The target, an HPt domain-containing protein from a Chloroflexota bacterium: MYVFNISIRVLDNYILRVGILQSMDDFDVEEWAEMQTKYVTHIISEIPKIKAALNSKDYEGLRIFGHNIKGSGGMYGFDDVTDVGFKMESLAKAEDFNSLEAVVGELETIINAKNCK

The starting design, a 92-residue minibinder: DNLFEGVTPEQSRKRMKLALTQLKKLFEKALANGDGEGYTRDDFIAIVKNFMLLMGSENEYYSDLEEIVSLAENEQSDDVIAKLEELIEENS

The two are predicted to dock like this:
Amino acid sequence: MYVFNISIRVLDNYILRVGILQSMDDFDVEEWAEMQTKYVTHIISEIPKIKAALNSKDYEGLRIFGHNIKGSGGMYGFDDVTDVGFKMESLAKAEDFNSLEAVVGELETIINAKNCK
Amino acid sequence: DNLFEGVTPEQSRKRMKLALTQLKKLFEKALANGDGEGYTRDDFIAIVKNFMLLMGSENEYYSDLEEIVSLAENEQSDDVIAKLEELIEENS
Repeated sequence: MYVFNISIRVLDNYILRVGILQSMDDFDVEEWAEMQTKYVTHIISEIPKIKAALNSKDYEGLRIFGHNIKGSGGMYGFDDVTDVGFKMESLAKAEDFNSLEAVVGELETIINAKNCK
Repeated sequence: DNLFEGVTPEQSRKRMKLALTQLKKLFEKALANGDGEGYTRDDFIAIVKNFMLLMGSENEYYSDLEEIVSLAENEQSDDVIAKLEELIEENS
């Protein structure tokens, strides 16, 4: 059966009834959500390392992490994570400890919110 | 923690298609920005490398992603697009 199958149906655009069958589109949505959840879980697991990097003033480590989430946030549809990445990368280059402390807190807040469903 | 661990072959294919589709969109975004602020080619390369780490080196697509990184590094943009489209089709 065709997952986007509507070509042979006389039932108008009742794609939603076939949408139970279109569990493929529903599956894609479900798979996407699972991929997003795995990303969120991964970032959560990184938070202790980022806090340790902050406390040891490992600015290069913070810059690299910021650079990576700047990109990966967009891959998973999280523009707010991307924005934090931009801030973190820039502030790490400037070695601005106090601002980095605030940005790490911001990341933790937004990522924890995504983990709550 | 591997996106492809513990999933059926069908789920693995669907996840791969979704990931590759997003990579293509991000590459096209990087191309559109050119030298402007925002998403760049280097950002795209970093994402692909991160995705390679998440999938693991034993994944059958790992070497294809290595090739995509190399193509992007060498500014072979049409080849990046073509390769991504090929991989997306394989997982369709």

The site is mostly helical. One stretch of the target offers the acidic Asp26, Asp28, Glu31 and Glu34 alongside the nonpolar Phe27, Trp32 and Met35. Another runs from His67, Asn68 and Lys70 through Gly71, Ser72 and Gly74 to Met75. The binder's first helix spans both stretches, while its second lies along the latter. All structures and binding effects here are computed, and none has been tested by experiment.

Each variant is compared with its parent, the best design up to that point. Changes always refer to binder residues.

## Variant 1: positions 19 and 83

With Ala19→Gly in helix 1 and Lys83→Leu in helix 4, predicted affinity is much higher. Position 19 only grazes the target's Met35 and Met75 in either form, and position 83 makes no lasting target contact.

Elsewhere, the binder's Asn50 now meets target Ser72, and its Leu54 reaches target Tyr39 and His42. Its Arg15 loses a salt bridge to Glu34 but also escapes the like charge of Lys38. Removing a methyl group may let the helices settle differently, though neither change can be credited alone. Both carry forward.

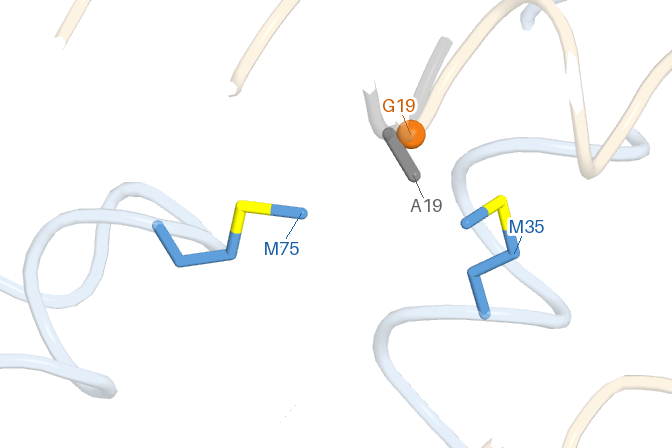
Ala19→Gly beside target Met35 and Met75, with the old side chain in gray, the new one in orange and target residues in blue. These views use one predicted model apiece and draw its polar contacts as dashes; some don't hold up in repeat predictions, and the text doesn't count them.

## Variant 2: positions 3 and 46

Leu3→Gln and Ala46→Val together are predicted to impair binding severely, and the model cannot place the binder reliably. In the parent, the loop residue Leu3 rests against target Met35 and Lys38, while Ala46 in helix 2 skims His67 and Asn68. Glutamine may suit the first contact poorly, or branched valine may crowd the second. The parent stays.

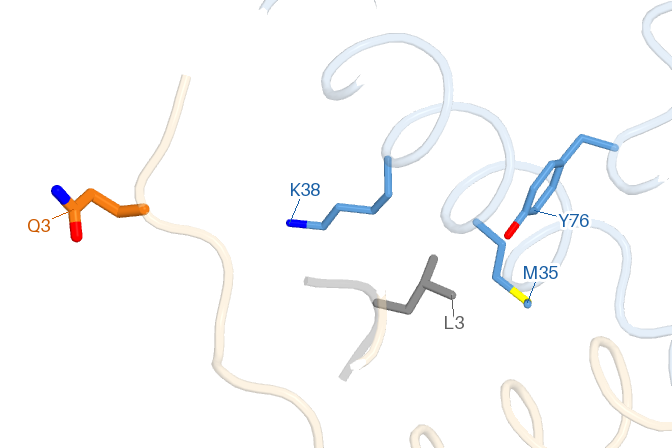
Leu3→Gln overlaid on the parent's pose, near target Met35, Lys38 and Tyr76.

## Variant 3: positions 15 and 43

Combining Arg15→Gln with Asp43→Glu makes the design far less likely to bind, by the model, and no dependable pose emerges. Both original residues form salt bridges: Arg15 in helix 1 with target Glu31, and Asp43 in helix 2 with target Lys70. Glutamine removes one charge and glutamate extends the other by a carbon, so either pairing could suffer. Neither change is kept.

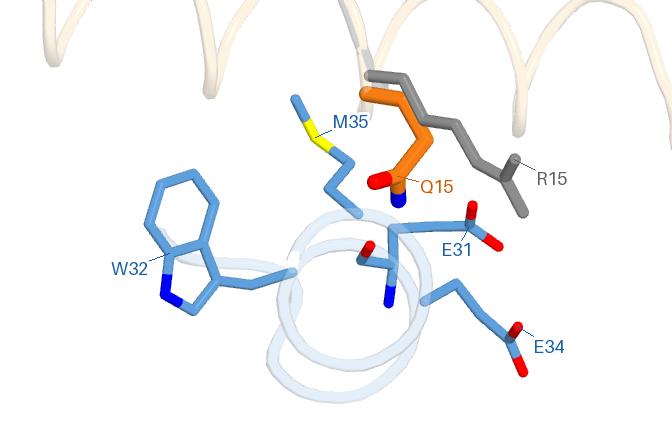
Arg15→Gln superimposed on the parent's pose, with target Glu31, Trp32, Glu34 and Met35.

## Variant 4: position 47

Ile47→His, in helix 2, is predicted to bind far worse. Isoleucine lies against the target's Gly71 and Met75, whereas the histidine variant has no trustworthy placement. A rigid, polar ring is probably hard to fit against glycine backbone and a methionine side chain. The parent is unchanged.

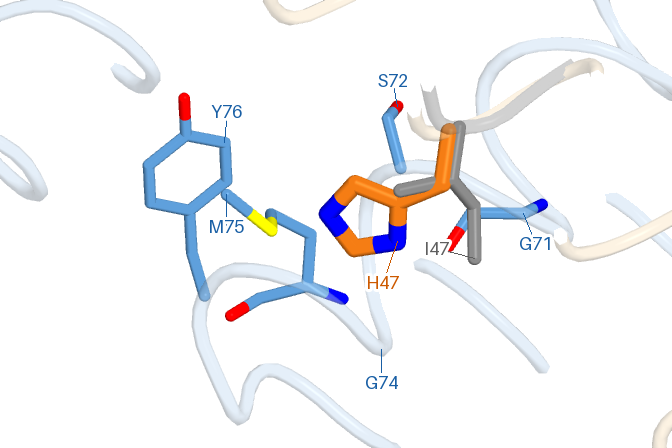
Ile47→His laid onto the parent's pose, facing target Gly71, Ser72, Gly74, Met75 and Tyr76.

## Variant 5: positions 37 and 46

Glu37→Asp and Ala46→Ser are together predicted to improve binding. Where alanine only skimmed the target, the small hydroxyl of Ser46 forms a hydrogen bond with Asn68. Asp37, in a loop, goes from no regular contact to a faint one with target Arg9. Helix 1 also gains contacts with target Phe27, Asp28 and Glu31.

The hydrogen bond is a plausible cause, although serine is never tested alone. This variant becomes the parent.

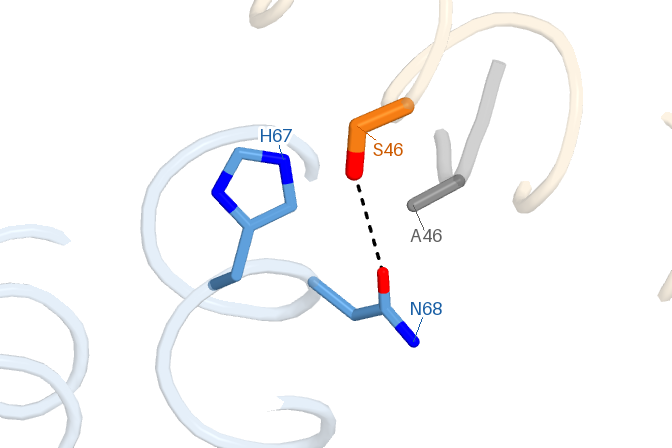
Ala46→Ser next to target His67 and Asn68.

## Variant 6: positions 14 and 29

Predicted affinity is much lower with Lys14→Gln and Lys29→Met, both in helix 1, and the binder's position becomes uncertain. Lys14 lies along target Phe27 and Glu31 and forms a salt bridge with Asp28, while Lys29 touches target Asp12. Removing two positive charges beside acidic residues likely costs attraction, though their shares cannot be separated. Both lysines stay.

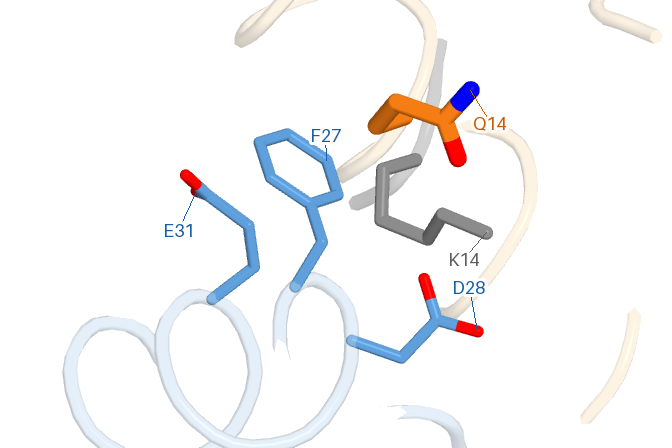
Lys14→Gln with target Phe27, Asp28 and Glu31.

## Variant 7: position 47

The single change Ile47→Ala is predicted to bind far better. Isoleucine pressed against target Gly71 and Met75, but alanine merely brushes them and Ser72. The binder's Arg13 and Lys17 gain salt bridges with target Asp26, and its Leu18 reaches Phe27. Some contacts go, including a hydrogen bond from binder Gln22 to the Met75 backbone.

Glycine has no side chain, so this face of the target lets a partner come very close. Isoleucine may have been acting as a wedge, preventing a better overall fit. Ala47 carries forward.

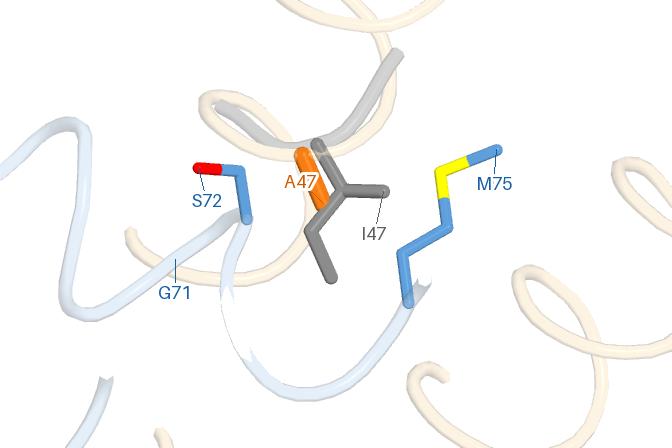
Ile47→Ala opposite target Gly71, Ser72 and Met75.

## Variant 8: positions 13 and 47

Pairing Arg13→Ser with Ala47→Ile is predicted to impair binding heavily. Serine, in helix 1, cannot replace arginine's salt bridge to target Asp26. Isoleucine regains its contacts with Gly71 and Met75, but binder Leu26 loses touch with Gly74 and binder Asp43 no longer nestles against Lys70. Given variant 7, isoleucine could explain much of the drop, leaving Arg13's worth unclear. The parent stands.

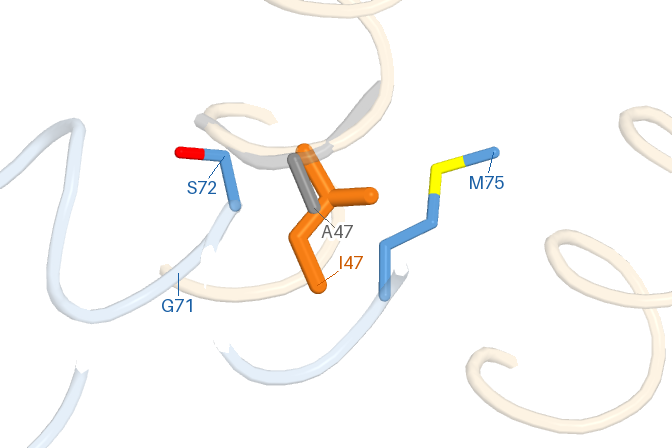
Ala47→Ile against target Gly71, Ser72 and Met75.

## Variant 9: position 22

Gln22→Val, in helix 1, gives lower predicted affinity. Both side chains touch target Trp32 and Met75, and the variant even adds contacts between helix 1 and target Met24, so the contacts do not explain the decline. Valine's branching is less favorable in a helix, which may contribute. Glutamine is retained.

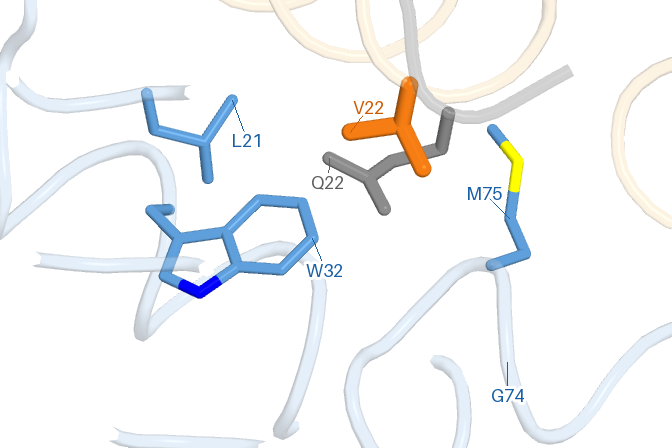
Gln22→Val among target Leu21, Trp32, Gly74 and Met75.

## Variant 10: positions 39 and 47

A design carrying Tyr39→Lys and Ala47→Ile is much less likely to bind, by the model. The binder's Tyr39, in a loop, covers target Gly71 and hydrogen-bonds to its backbone, whereas lysine finds no stable partner. Isoleucine again presses on Gly71 and Met75, and both of helix 1's salt bridges to Asp26 disappear. The missing ring and the added bulk may each hurt. Both changes are dropped.

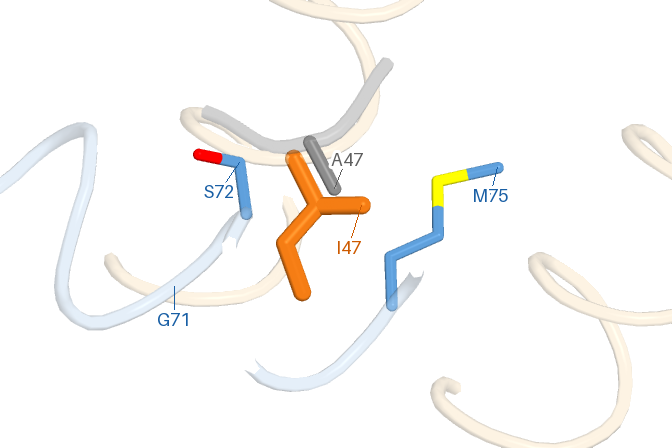
Ala47→Ile, here accompanied by Tyr39→Lys, near target Gly71, Ser72 and Met75.

## Variant 11: position 92

Ser92→Leu, at the binder's C-terminus, leaves predicted affinity about the same. Serine just grazes target Asp26, and leucine has no persistent contact. Binder Asn50 picks up target Tyr39, while Arg13 and Lys17 lose their bridges to Asp26. That loss without a clear penalty suggests the two bridges are not essential. The parent stays.

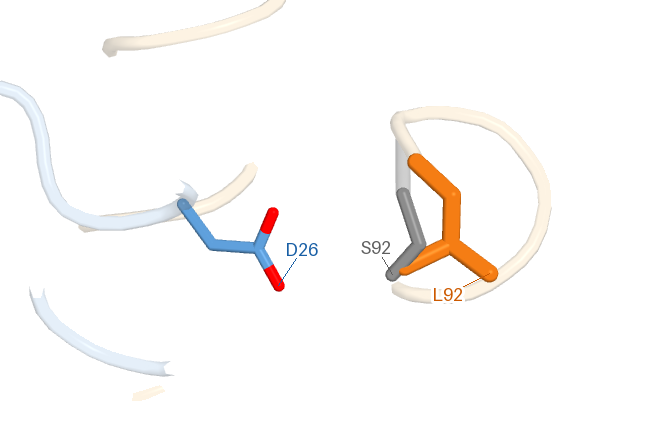
Ser92→Leu and target Asp26.

## Variant 12: positions 18 and 42

With Leu18→Ala and Asp42→Asn, the design is predicted to bind about as well as its parent. Leu18 in helix 1 touches target Phe27, Glu31, Trp32 and Met35, of which alanine keeps only Trp32. In helix 2, a faint contact with target His67 becomes a backbone hydrogen bond at Asn42. A gain may offset a loss, or Leu18 may matter less than its contacts imply. Neither change is adopted.

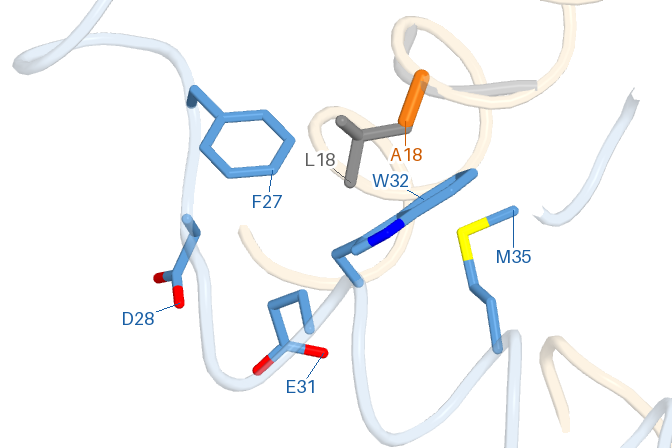
Leu18→Ala with target Phe27, Asp28, Glu31, Trp32 and Met35.

## Variant 13: position 47

Ala47→Met is predicted to bind much worse. Methionine leans on target Met75, but the binder's Tyr39 loses both its contact and its hydrogen bond with Gly71, and its Leu26 leaves Gly74. New hydrogen bonds from binder Gln22 to the Met75 backbone and from Ser46 to His67 evidently do not compensate. Together with histidine and isoleucine, this suggests that even a flexible side chain is too much bulk here. Alanine remains.

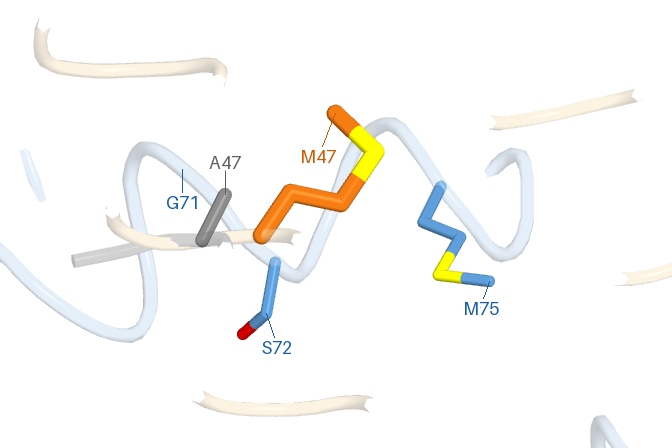
Ala47→Met facing target Gly71, Ser72 and Met75.

## Variant 14: positions 23 and 42

Leu23→Arg plus Asp42→Glu sharply lowers predicted affinity, leaving no convincing pose. Leu23 in helix 1 sits against target Met75, while Asp42 only just reaches His67. Putting a charge into the nonpolar Met75 contact seems the likelier problem, though glutamate's part is unresolved. The parent is kept.

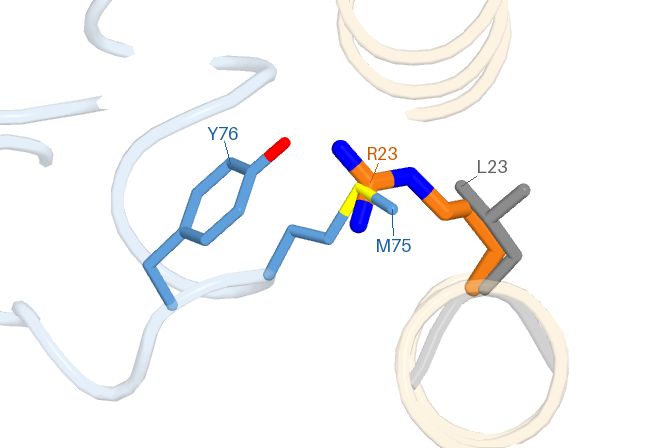
Leu23→Arg overlaid on the parent's pose, beside target Met75 and Tyr76.

## Variant 15: positions 39 and 51

Tyr39→Phe and Phe51→Met are jointly predicted to impair binding. Phenylalanine still covers target Gly71 but lacks the hydroxyl that bonded to its backbone. In helix 2, Met51 touches target Met75 as Phe51 did, and binder Asn50 gains contacts with target Tyr39 and Tyr76. The lost hydrogen bond may be responsible, as may the loss of the ring at 51. Neither change carries forward.

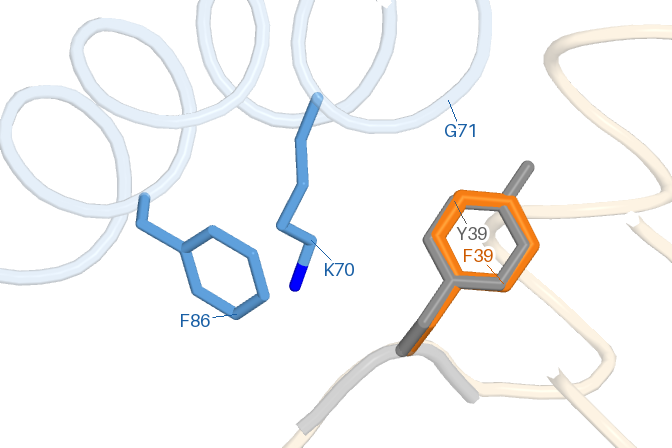
Tyr39→Phe near target Lys70, Gly71 and Phe86.

## Variant 16: positions 18 and 89

Leu18→Met with Glu89→Ala makes little difference to predicted binding. Methionine, similar to leucine in size and character, preserves the contacts with target Phe27, Glu31, Trp32 and Met35. Binder position 89, in helix 4, has no regular target contact either way. The parent continues.

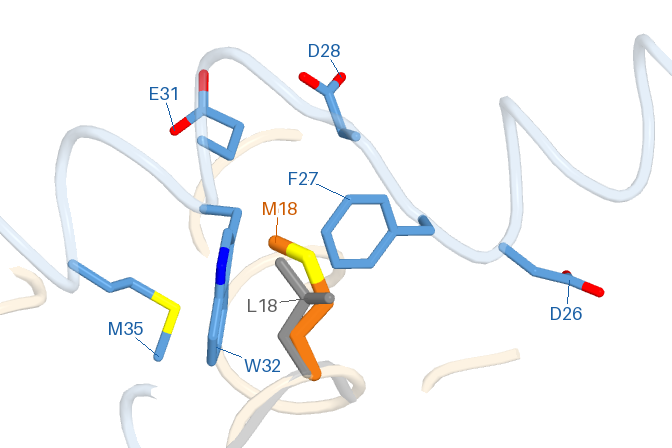
Leu18→Met amid target Asp26, Phe27, Asp28, Glu31, Trp32 and Met35.

## Variant 17: position 26

After Leu26→Trp in helix 1, the design is about as likely to bind as before, by the model. Tryptophan keeps leucine's contacts with target Gly74 and Met75 and adds a hydrogen bond to the Gly74 backbone. There seems to be room for a large ring, but the extra bond brings no clear benefit. Leucine stays.

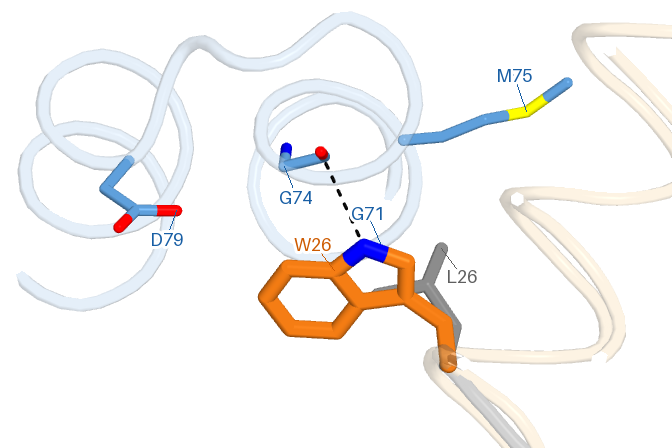
Leu26→Trp alongside target Gly71, Gly74, Met75 and Asp79.

## The final design

The best design overall is variant 7: DNLFEGVTPEQSRKRMKLGLTQLKKLFEKALANGDGDGYTRDDFISAVKNFMLLMGSENEYYSDLEEIVSLAENEQSDDVIALLEELIEENS

It carries Ala19→Gly, Glu37→Asp, Ala46→Ser, Ile47→Ala and Lys83→Leu. It is predicted to bind far better than the starting design, and its interface is modeled with confidence.

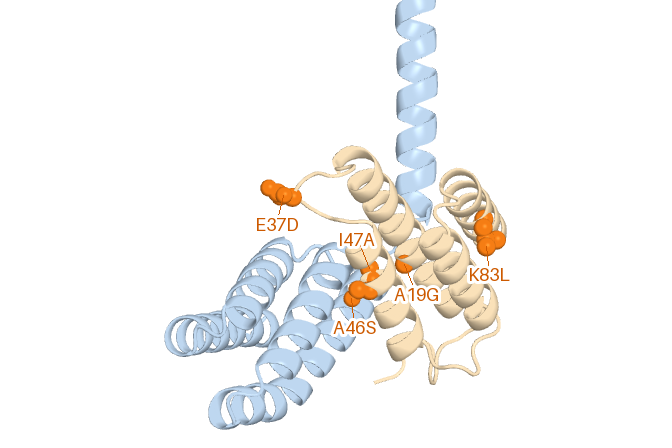
The final complex, with the target in pale blue, the binder in pale orange and side chains that differ from the start as orange spheres.

## What this target wants

Most clearly, the predictions favor a small side chain at binder position 47, opposite target Gly71, Ser72 and Met75. Alanine does best of those tried, and isoleucine, methionine and histidine are ones to avoid. Nearby, the favored design has Ser46 bonding to target Asn68 and Tyr39 bonding to the Gly71 backbone.

Around target Met75, the models favor keeping the binder's nonpolar Leu23, Leu26 and Phe51, with glutamine rather than valine at 22. Binder Leu3 provides a nonpolar contact for Met35, and Leu54 for target Tyr39 and His42. Positions 18 and 26 appear tolerant of other nonpolar side chains.

The predictions also favor matched charges: binder Lys14 and Arg15 facing Asp28 and Glu31, and binder Asp43 facing Lys70. Apart from positions 22, 26 and 47, these preferences rest on paired changes or on contacts alone, so they are less certain. Across the variants, adding contacts does not reliably raise predicted affinity, and leaving room at the target's glycine-rich face appears to matter more.